The target was an MmcQ/YjbR family DNA-binding protein from Listeria grayi, possibly a single domain of it.

Target sequence: MCIVIVQHLKLLTLKGDLEMEKDILLLQKINKCLALPGTEEVFPFGAETHVLRLAEKMFALIHRMPTGELYMSLKCDPAKAEILMQEYRSIMPGYHLNKQHWITIVYHDDAATEVEAELEQKLIEASYRLVFYKLTKKKQQAFRLKYGGELFDKSE

Starting binder sequence: NDFLDLLDFLASPNPPAAKEFKELVKKSGAKTLKEIFEIGASVMSKYYENFDEELFEELYEEMQ

The predicted pose of the binder on its target:
């Protein structure tokens, strides 16, 4: 076996490990949002604040806090938000957002998540739909033609 | 002021931006949300390459 080839493979492995030293929990939440039709990730307020938008309107903001927590802020119906905040310690009023129309879900890398994946998915989808249905009918129709999708099968 | 707190938070990862924002607010004596918005947009556009004023306006509206 050629020593040069082995050393080259070790270097490539180390480089790959450095590229994989990303914030896994952050990427997981971003990817769940990006799975929704026509979702874009943008950074208009600096690289630390991940804005997820559809049709130029934000439906999620995701930020790794300096203290270590991960925050995901989502639009939420006010009555539902009140119930969620009563049932879940990790759900608080929207961080630096309207407290009646936004919630913030708080995550820790080293703790079990109180908001399970199924509920999390439903909350992300609900935020997306709240934003989508506030678009003009013209914009909604244009968006449906471009991206399609099962999320738009029901009239609201 | 919650909008001032938000802008301090957004600028905090960039110490020169955070410093300039606080200095401009103090120097101008800005008290209205419009004045604070304009200072925030000026600083954010200078220090954040991907700054988008329309999204910044939306962020302000979503705080209300």
């Amino acid at each position: 076996m050629c020593i040069v080839i082995v050393q080259h493979l070790k270097l490539l492995t180390l480089k790959g490990d450095l590229e994989m030293e990303k914030d896994i929990l952050l990427l997981q939440k971003i990817n769940k949002c990006l799975a929704l039709p026509g979702t874009e990730e943008v950074f208009p307020f600096g690289a630390e604040t991940h804005v997820l938008r559809l049709a130029e309107k934000m439906f999620a903001l995701i930020h790794r806090m300096p203290t270590g927590e991960l925050y995901m802020s989502l639009k939420c119906d006010p009555a539902k938000a009140e119930i969620l905040m009563q049932e879940y310690r990790s759900i608080m009023p929207g961080y630096h957002l309207n407290k009646q129309h936004w919630i913030t879900i708080v995550y820790h890398d080293d703790a079990a998540t109180e908001v399970e994946a199924e509920l999390e998915q439903k909350l992300i989808e609900a935020s997306y739909r709240l934003v989508f249905y506030k678009l003009t009918k013209k914009k909604q129709q244009a968006f449906r033609l471009k991206y399609g999708g099962e999320l738009f099968d029901k009239s609201e | 002021n919650d909008f001032l707190d938000l802008l301090d938070f957004l600028a905090s990862p960039n110490p020169p931006a955070a410093k300039e924002f606080k200095e401009l607010v103090k120097k101008s004596g800005a008290k209205t949300l419009k004045e604070i918005f304009e200072i925030g947009a000026s600083v954010m556009s200078k220090y954040y390459e991907n700054f988008d004023e329309e999204l910044f306006e939306e962020l302000y509206e979503e705080m209300q």

Every structure described here, and every gain or loss in binding, was computed rather than measured.

## Round 1: position 5

The starting design served as the reference, against which swaps were judged. The first was D to K at position 5, in binder helix 1, where the aspartate only grazed the target's H96.

The variant came out far behind in the prediction. It had no reliable placement on the target, and the faint original contact did not explain why reversing the charge cost so much.

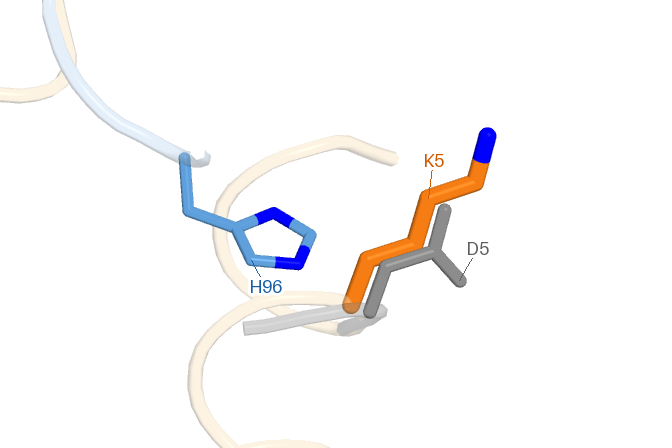
D to K at position 5 near target H96, with the old side chain gray, the new one orange and the target's residues blue. Here and below, any dashes link polar atoms that lie close in one sampled model; the discussion ignores those that don't recur across predictions.

## Round 2: positions 10 and 56

This round combined L to W at position 10, in helix 1, with F to I at position 56, in helix 4. Both original residues lay against F45, in a target loop.

Binding was predicted to be much weaker, and no dependable complex emerged. A bulkier residue on one helix and a smaller, branched one on the other may have spoiled the fit around F45.

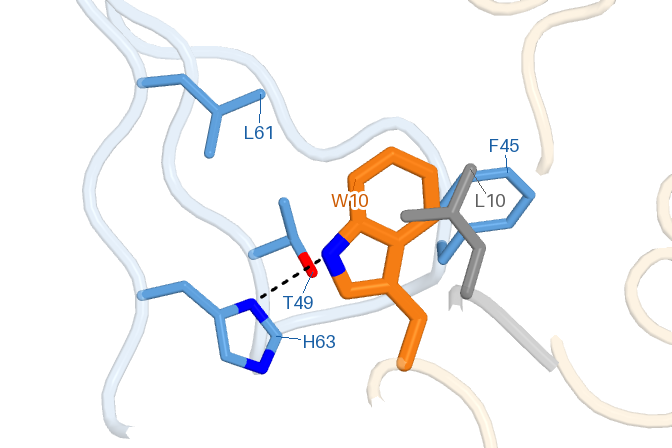
L to W at position 10, with target F45, T49, L61 and H63.

## Round 3: positions 13 and 55

The swaps were P to Y at position 13, in a binder loop, and L to A at position 55, in helix 4. The proline had rested on the target's E48, and the leucine on its P44 and F45.

Together they were expected to reduce affinity sharply. The binder shifted, with Y13 packing against and hydrogen bonding to target H63, while A55 touched V42 and P44 but not F45. Binder L6 lost target H96, and binder F9 left H63 and M65 for F45. New polar links to the target's Y95 and R53 apparently could not repay the disturbed packing.

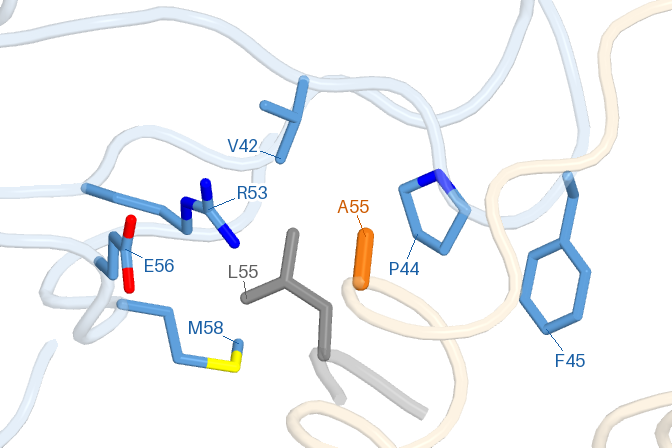
L to A at position 55, with target residues including V42, P44, F45 and M58.

## Round 4: positions 9 and 10

Helix 1 received F to L at position 9 and L to Q at position 10. F9 had covered the target's H63, M65 and Y95, while L10 met its F45.

By the model, this variant was far less likely to bind, and its position was uncertain. Removing an aromatic ring and making its neighbour polar probably weakened the helix's hydrophobic face, though the two effects could not be separated.

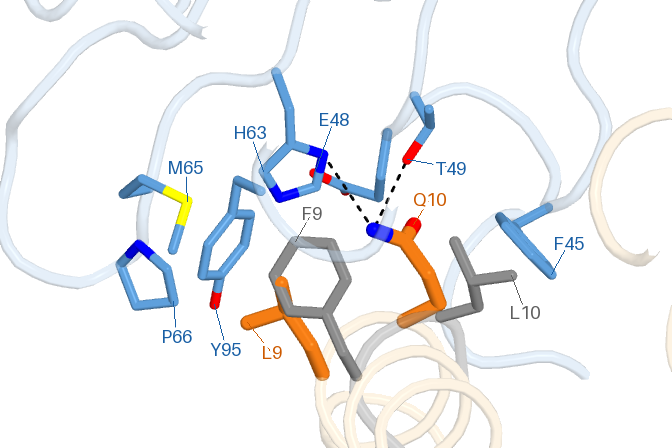
F to L at position 9 and L to Q at position 10, with target residues including F45, H63, M65 and Y95.

## Round 5: position 48

A single swap, Y to F at position 48, removed the hydroxyl from a binder loop residue that leaned on the target's F45 and G46.

The prediction put the variant well behind the reference. F48 kept both contacts, but binder L55 lost touch with target F45. The hydroxyl may have helped organize this corner of the binder, although the contacts hardly accounted for so large a drop.

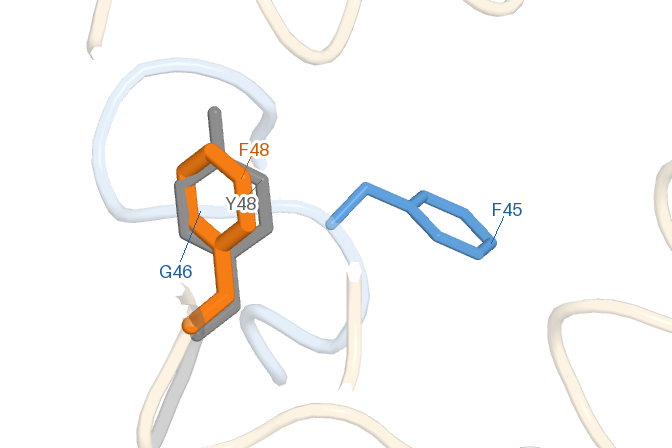
Y to F at position 48, beside target F45 and G46.

## Round 6: positions 6 and 10

Next came L to I at position 6 and L to E at position 10. These helix 1 leucines had packed against the target's H96 and F45, respectively.

The pair was predicted to bind far more weakly, with no trustworthy pose. Glutamate plausibly made a poor partner for a nonpolar ring, and isoleucine's branching near the backbone may also have altered the helix's fit.

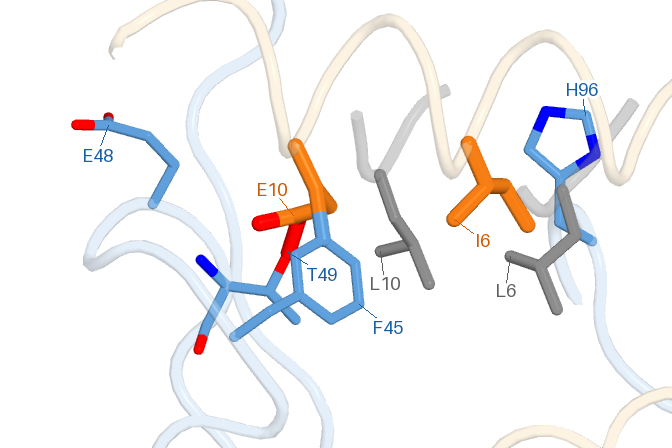
L to I at position 6 and L to E at position 10, with target F45, E48, T49 and H96.

## Round 7: positions 58 and 64

The binder received E to D at position 58, in helix 4, and Q to E at position 64, its last residue. E58 had lain along the target's K57 and M58 and hydrogen bonded to the M58 backbone. The backbone of Q64 had hydrogen bonded to target N98.

A large loss of affinity was expected. D58 formed a salt bridge with K57 but gave up the earlier contacts, E64 found no lasting partner, and binder E62 came away from M58. Aspartate was probably too short to reach the target backbone, though the terminal swap may have shared the cost.

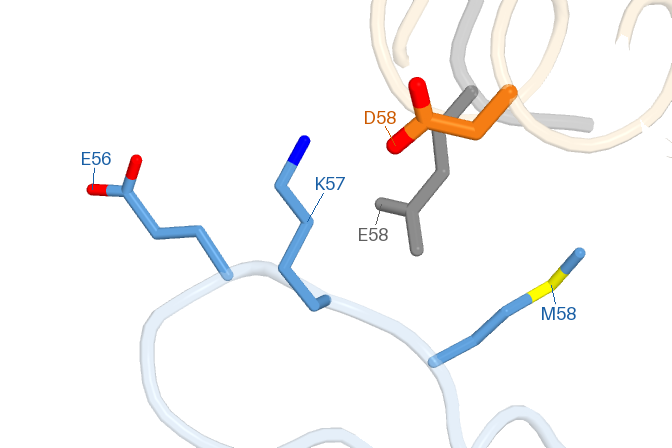
E to D at position 58, with target E56, K57 and M58.

## Round 8: positions 48 and 56

Two binder rings were replaced, by Y to V at position 48 and F to E at position 56. Both had touched the target's F45, and the tyrosine also reached G46.

The result fell far behind in the prediction and could not be placed with confidence. A short valine and a charged glutamate presumably left F45 with too little nonpolar cover.

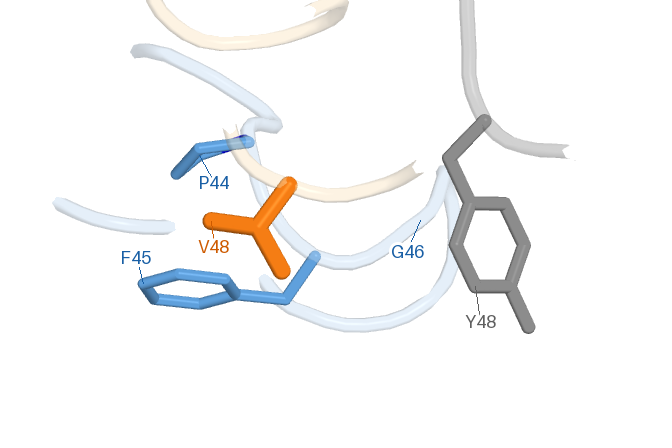
Y to V at position 48 near target P44, F45 and G46, with the variant overlaid on the reference pose.

## Round 9: positions 58 and 59

In helix 4, E to L at position 58 accompanied L to F at position 59. The glutamate had contacted the target's K57 and M58, including the M58 backbone, and the leucine had packed against its F45 and M58.

The model made binding much less likely and gave no settled arrangement. Leucine could not supply the glutamate's side-chain hydrogen bond, and phenylalanine may have been too large for the space next door.

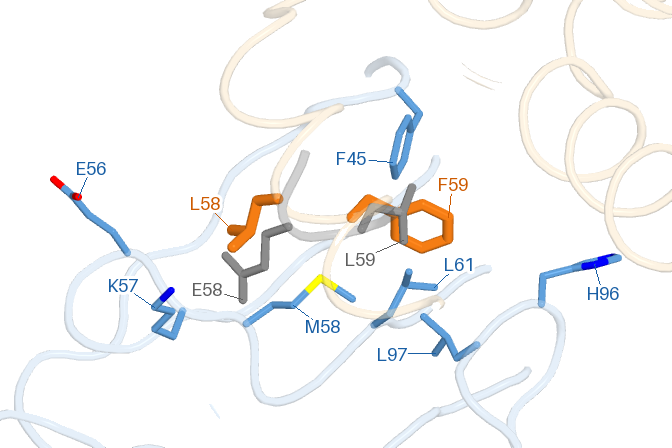
E to L at position 58 and L to F at position 59, with target residues including F45, K57 and M58.

## Round 10: positions 52 and 59

This round paired D to A at position 52 with L to Y at position 59. D52, in a binder loop, only brushed the target's P44 and R53, whereas L59 rested on its F45 and M58.

Predicted binding was much weaker, and the pose was unreliable. Crowding by a ring at position 59 was again plausible, but losing an acid near the positively charged R53 could also have mattered.

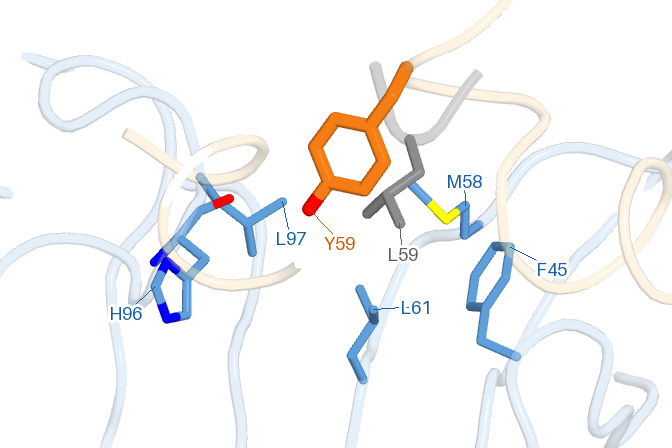
L to Y at position 59 near target F45, M58, L61, H96 and L97, with the variant superimposed on the reference pose.

## Round 11: positions 52 and 59

The same sites took D to Q at position 52 and L to F at position 59. The aspartate had been at the fringe of target P44 and R53, and the leucine against F45 and M58.

This combination was also expected to reduce affinity greatly, and it yielded no convincing complex. Every aromatic tried at position 59 had now fared badly, suggesting a leucine-sized space, although each had arrived with another swap.

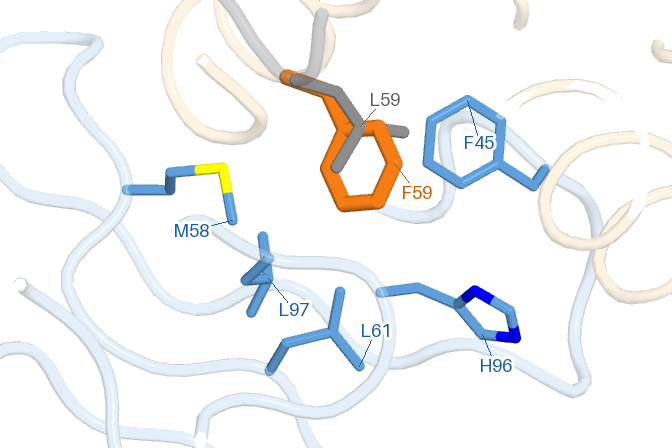
L to F at position 59, with target F45, M58, L61, H96 and L97.

## Round 12: position 63

Near the end of helix 4, M to N at position 63 replaced a methionine in light contact with the target's H96, L97 and N98.

The variant came out behind in the prediction, though by less than the earlier ones. N63 only skimmed N98. Binder L55 gained contact with target M58, but E58 lost its hydrogen bond to that residue, E62 stopped packing on it, and Q64 let go of N98. The long, nonpolar methionine may have steadied this whole end of the helix.

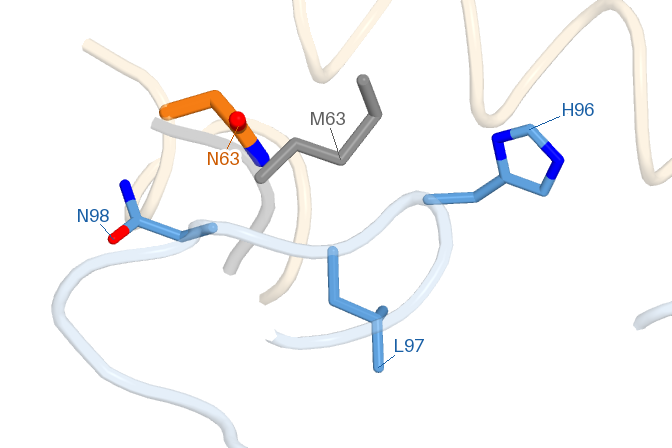
M to N at position 63, with target H96, L97 and N98.

## Round 13: positions 48 and 56

The binder was given Y to I at position 48 and F to Y at position 56. Y48 had met the target's F45 and G46, and F56 its F45.

By the model, binding became far less likely. Y56 still lay against F45, but I48 had no persistent contact with the target. Isoleucine probably lacked the tyrosine's reach, though a penalty from the new hydroxyl at position 56 could not be excluded.

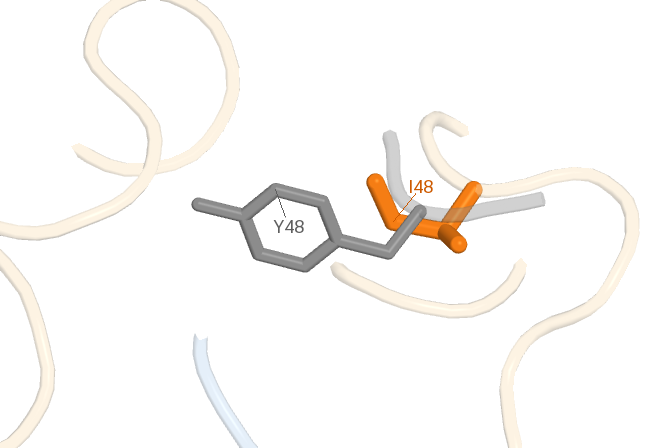
Y to I at position 48, with the reference binder overlaid on the new pose and no target residue near enough to draw.

## Round 14: positions 13 and 15

Two binder prolines were exchanged, by P to S at position 13 and P to K at position 15. P13 had touched the target's E48, while P15, in helix 2, made no regular contact.

The variant was predicted to bind much more weakly and lacked a credible pose. Proline restricts the backbone, so these swaps may have loosened the turn after helix 1.

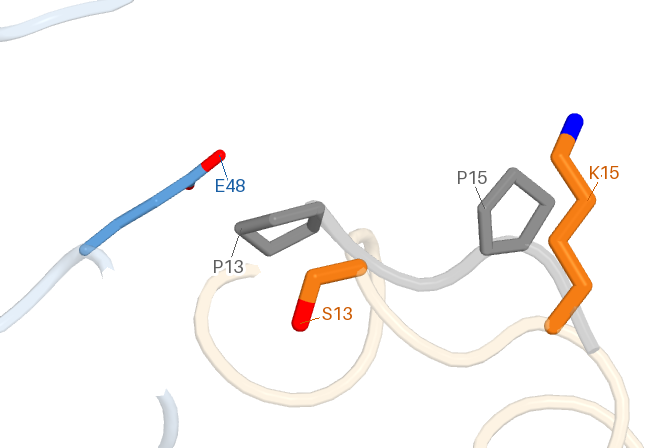
P to S at position 13 and P to K at position 15, with target E48.

## Round 15: position 62

The swap E to D at position 62 shortened an acid in helix 4. The glutamate had packed against the target's M58 and W102, formed a salt bridge with K75, and hydrogen bonded to W102 and, backbone to backbone, to N98.

This change was expected to enhance affinity, and the variant became the reference. D62 kept hydrogen bonds to W102 and N98, and added packing and a hydrogen bond with H101. Binder E58 took over the K75 salt bridge and L55 reached M58, although Q64 lost its bond to N98. The shorter side chain seemed to fit beside H101 and W102 while leaving K75 to a neighbouring acid.

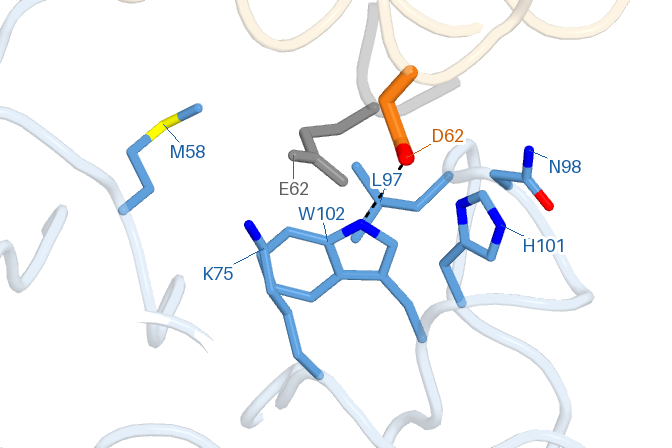
E to D at position 62, with target residues including K75, N98, H101 and W102.

## Round 16: positions 5 and 56

With D62 in place, D to K at position 5 was combined with F to L at position 56. D5 had only glanced against the target's H96, and F56 had packed against its F45.

The variant came out ahead in the prediction, and both swaps passed into the reference. K5 packed against H96, and L56 stayed on F45. Binder D2 gained a salt bridge with target K99, while L6 settled against L97 and M63 against N98. Leucine may have covered F45 while letting the helices sit closer. Neither swap could be credited alone, and lysine's poor showing in round 1 suggested that its effect depended on the surrounding sequence.

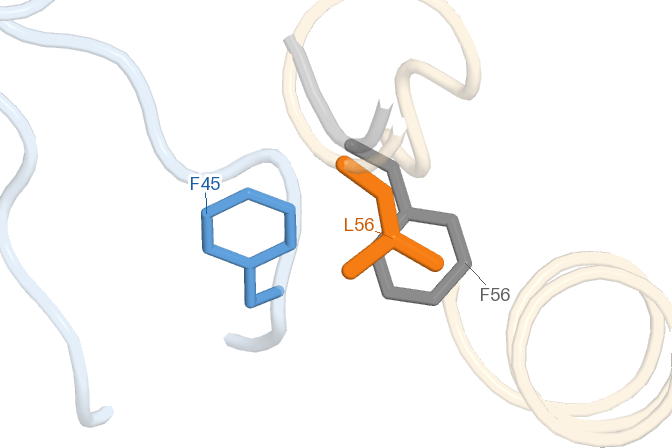
F to L at position 56, beside target F45.

## Round 17: positions 51 and 58

The swaps were F to H at position 51 and E to I at position 58. F51, in a binder loop, lightly touched the target's P44 and F45. E58 lay along its K57 and M58, hydrogen bonded to the M58 backbone and now paired with K75.

Far weaker binding was predicted, with no reliable complex. Isoleucine could make neither of the glutamate's polar links, a likely cause, although the more polar ring at position 51 may have contributed.

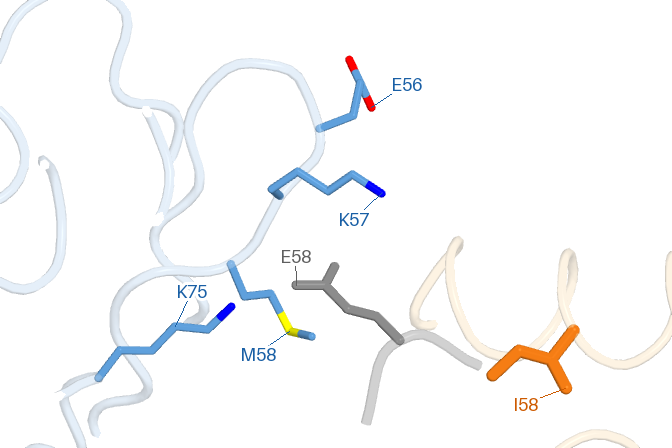
E to I at position 58 near target E56, K57, M58 and K75, with the variant overlaid on the reference pose.

## What the target favored

The best design was the reference from round 16, carrying D to K at position 5, F to L at position 56 and E to D at position 62. It had a confidently modelled interface and was predicted to bind far more tightly than the starting design.

Final binder sequence: NDFLKLLDFLASPNPPAAKEFKELVKKSGAKTLKEIFEIGASVMSKYYENFDEELLEELYEDMQ

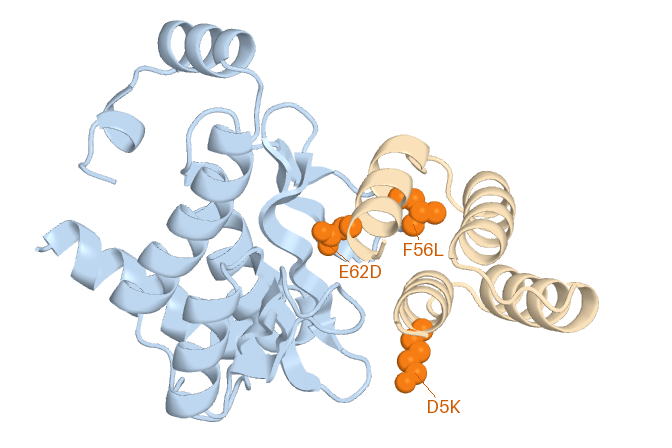
The final complex, with the target pale blue, the binder pale orange and the side chains that differ from the start as orange spheres.

The predictions favored close nonpolar cover for the target's F45, supplied by binder leucines at positions 10, 55, 56 and 59 and tyrosine at 48, where even phenylalanine fell short. Along helix 1, they favored keeping F9 against the target's H63, M65, Y95 and H96, and L6 against H96 and L97. Lysine at 5 appeared in a better design only alongside L56 and D62.

Among the binder's acids, length mattered as well as charge. The model preferred glutamate at 58, reaching the target's M58 backbone and K75, but aspartate at 62, beside H101 and W102. Aspartates at 2 and 52 paired with the target's K99 and R53, and methionine at 63 lay against its L97 and N98.

The predictions argued against aromatics at binder position 59, polar or oversized residues at 10, shorter or nonpolar ones at 58, asparagine at 63, and removing the prolines after helix 1. Most of these warnings came from paired swaps, so the evidence for individual residues was firmest for keeping Y48 and M63 and choosing D62.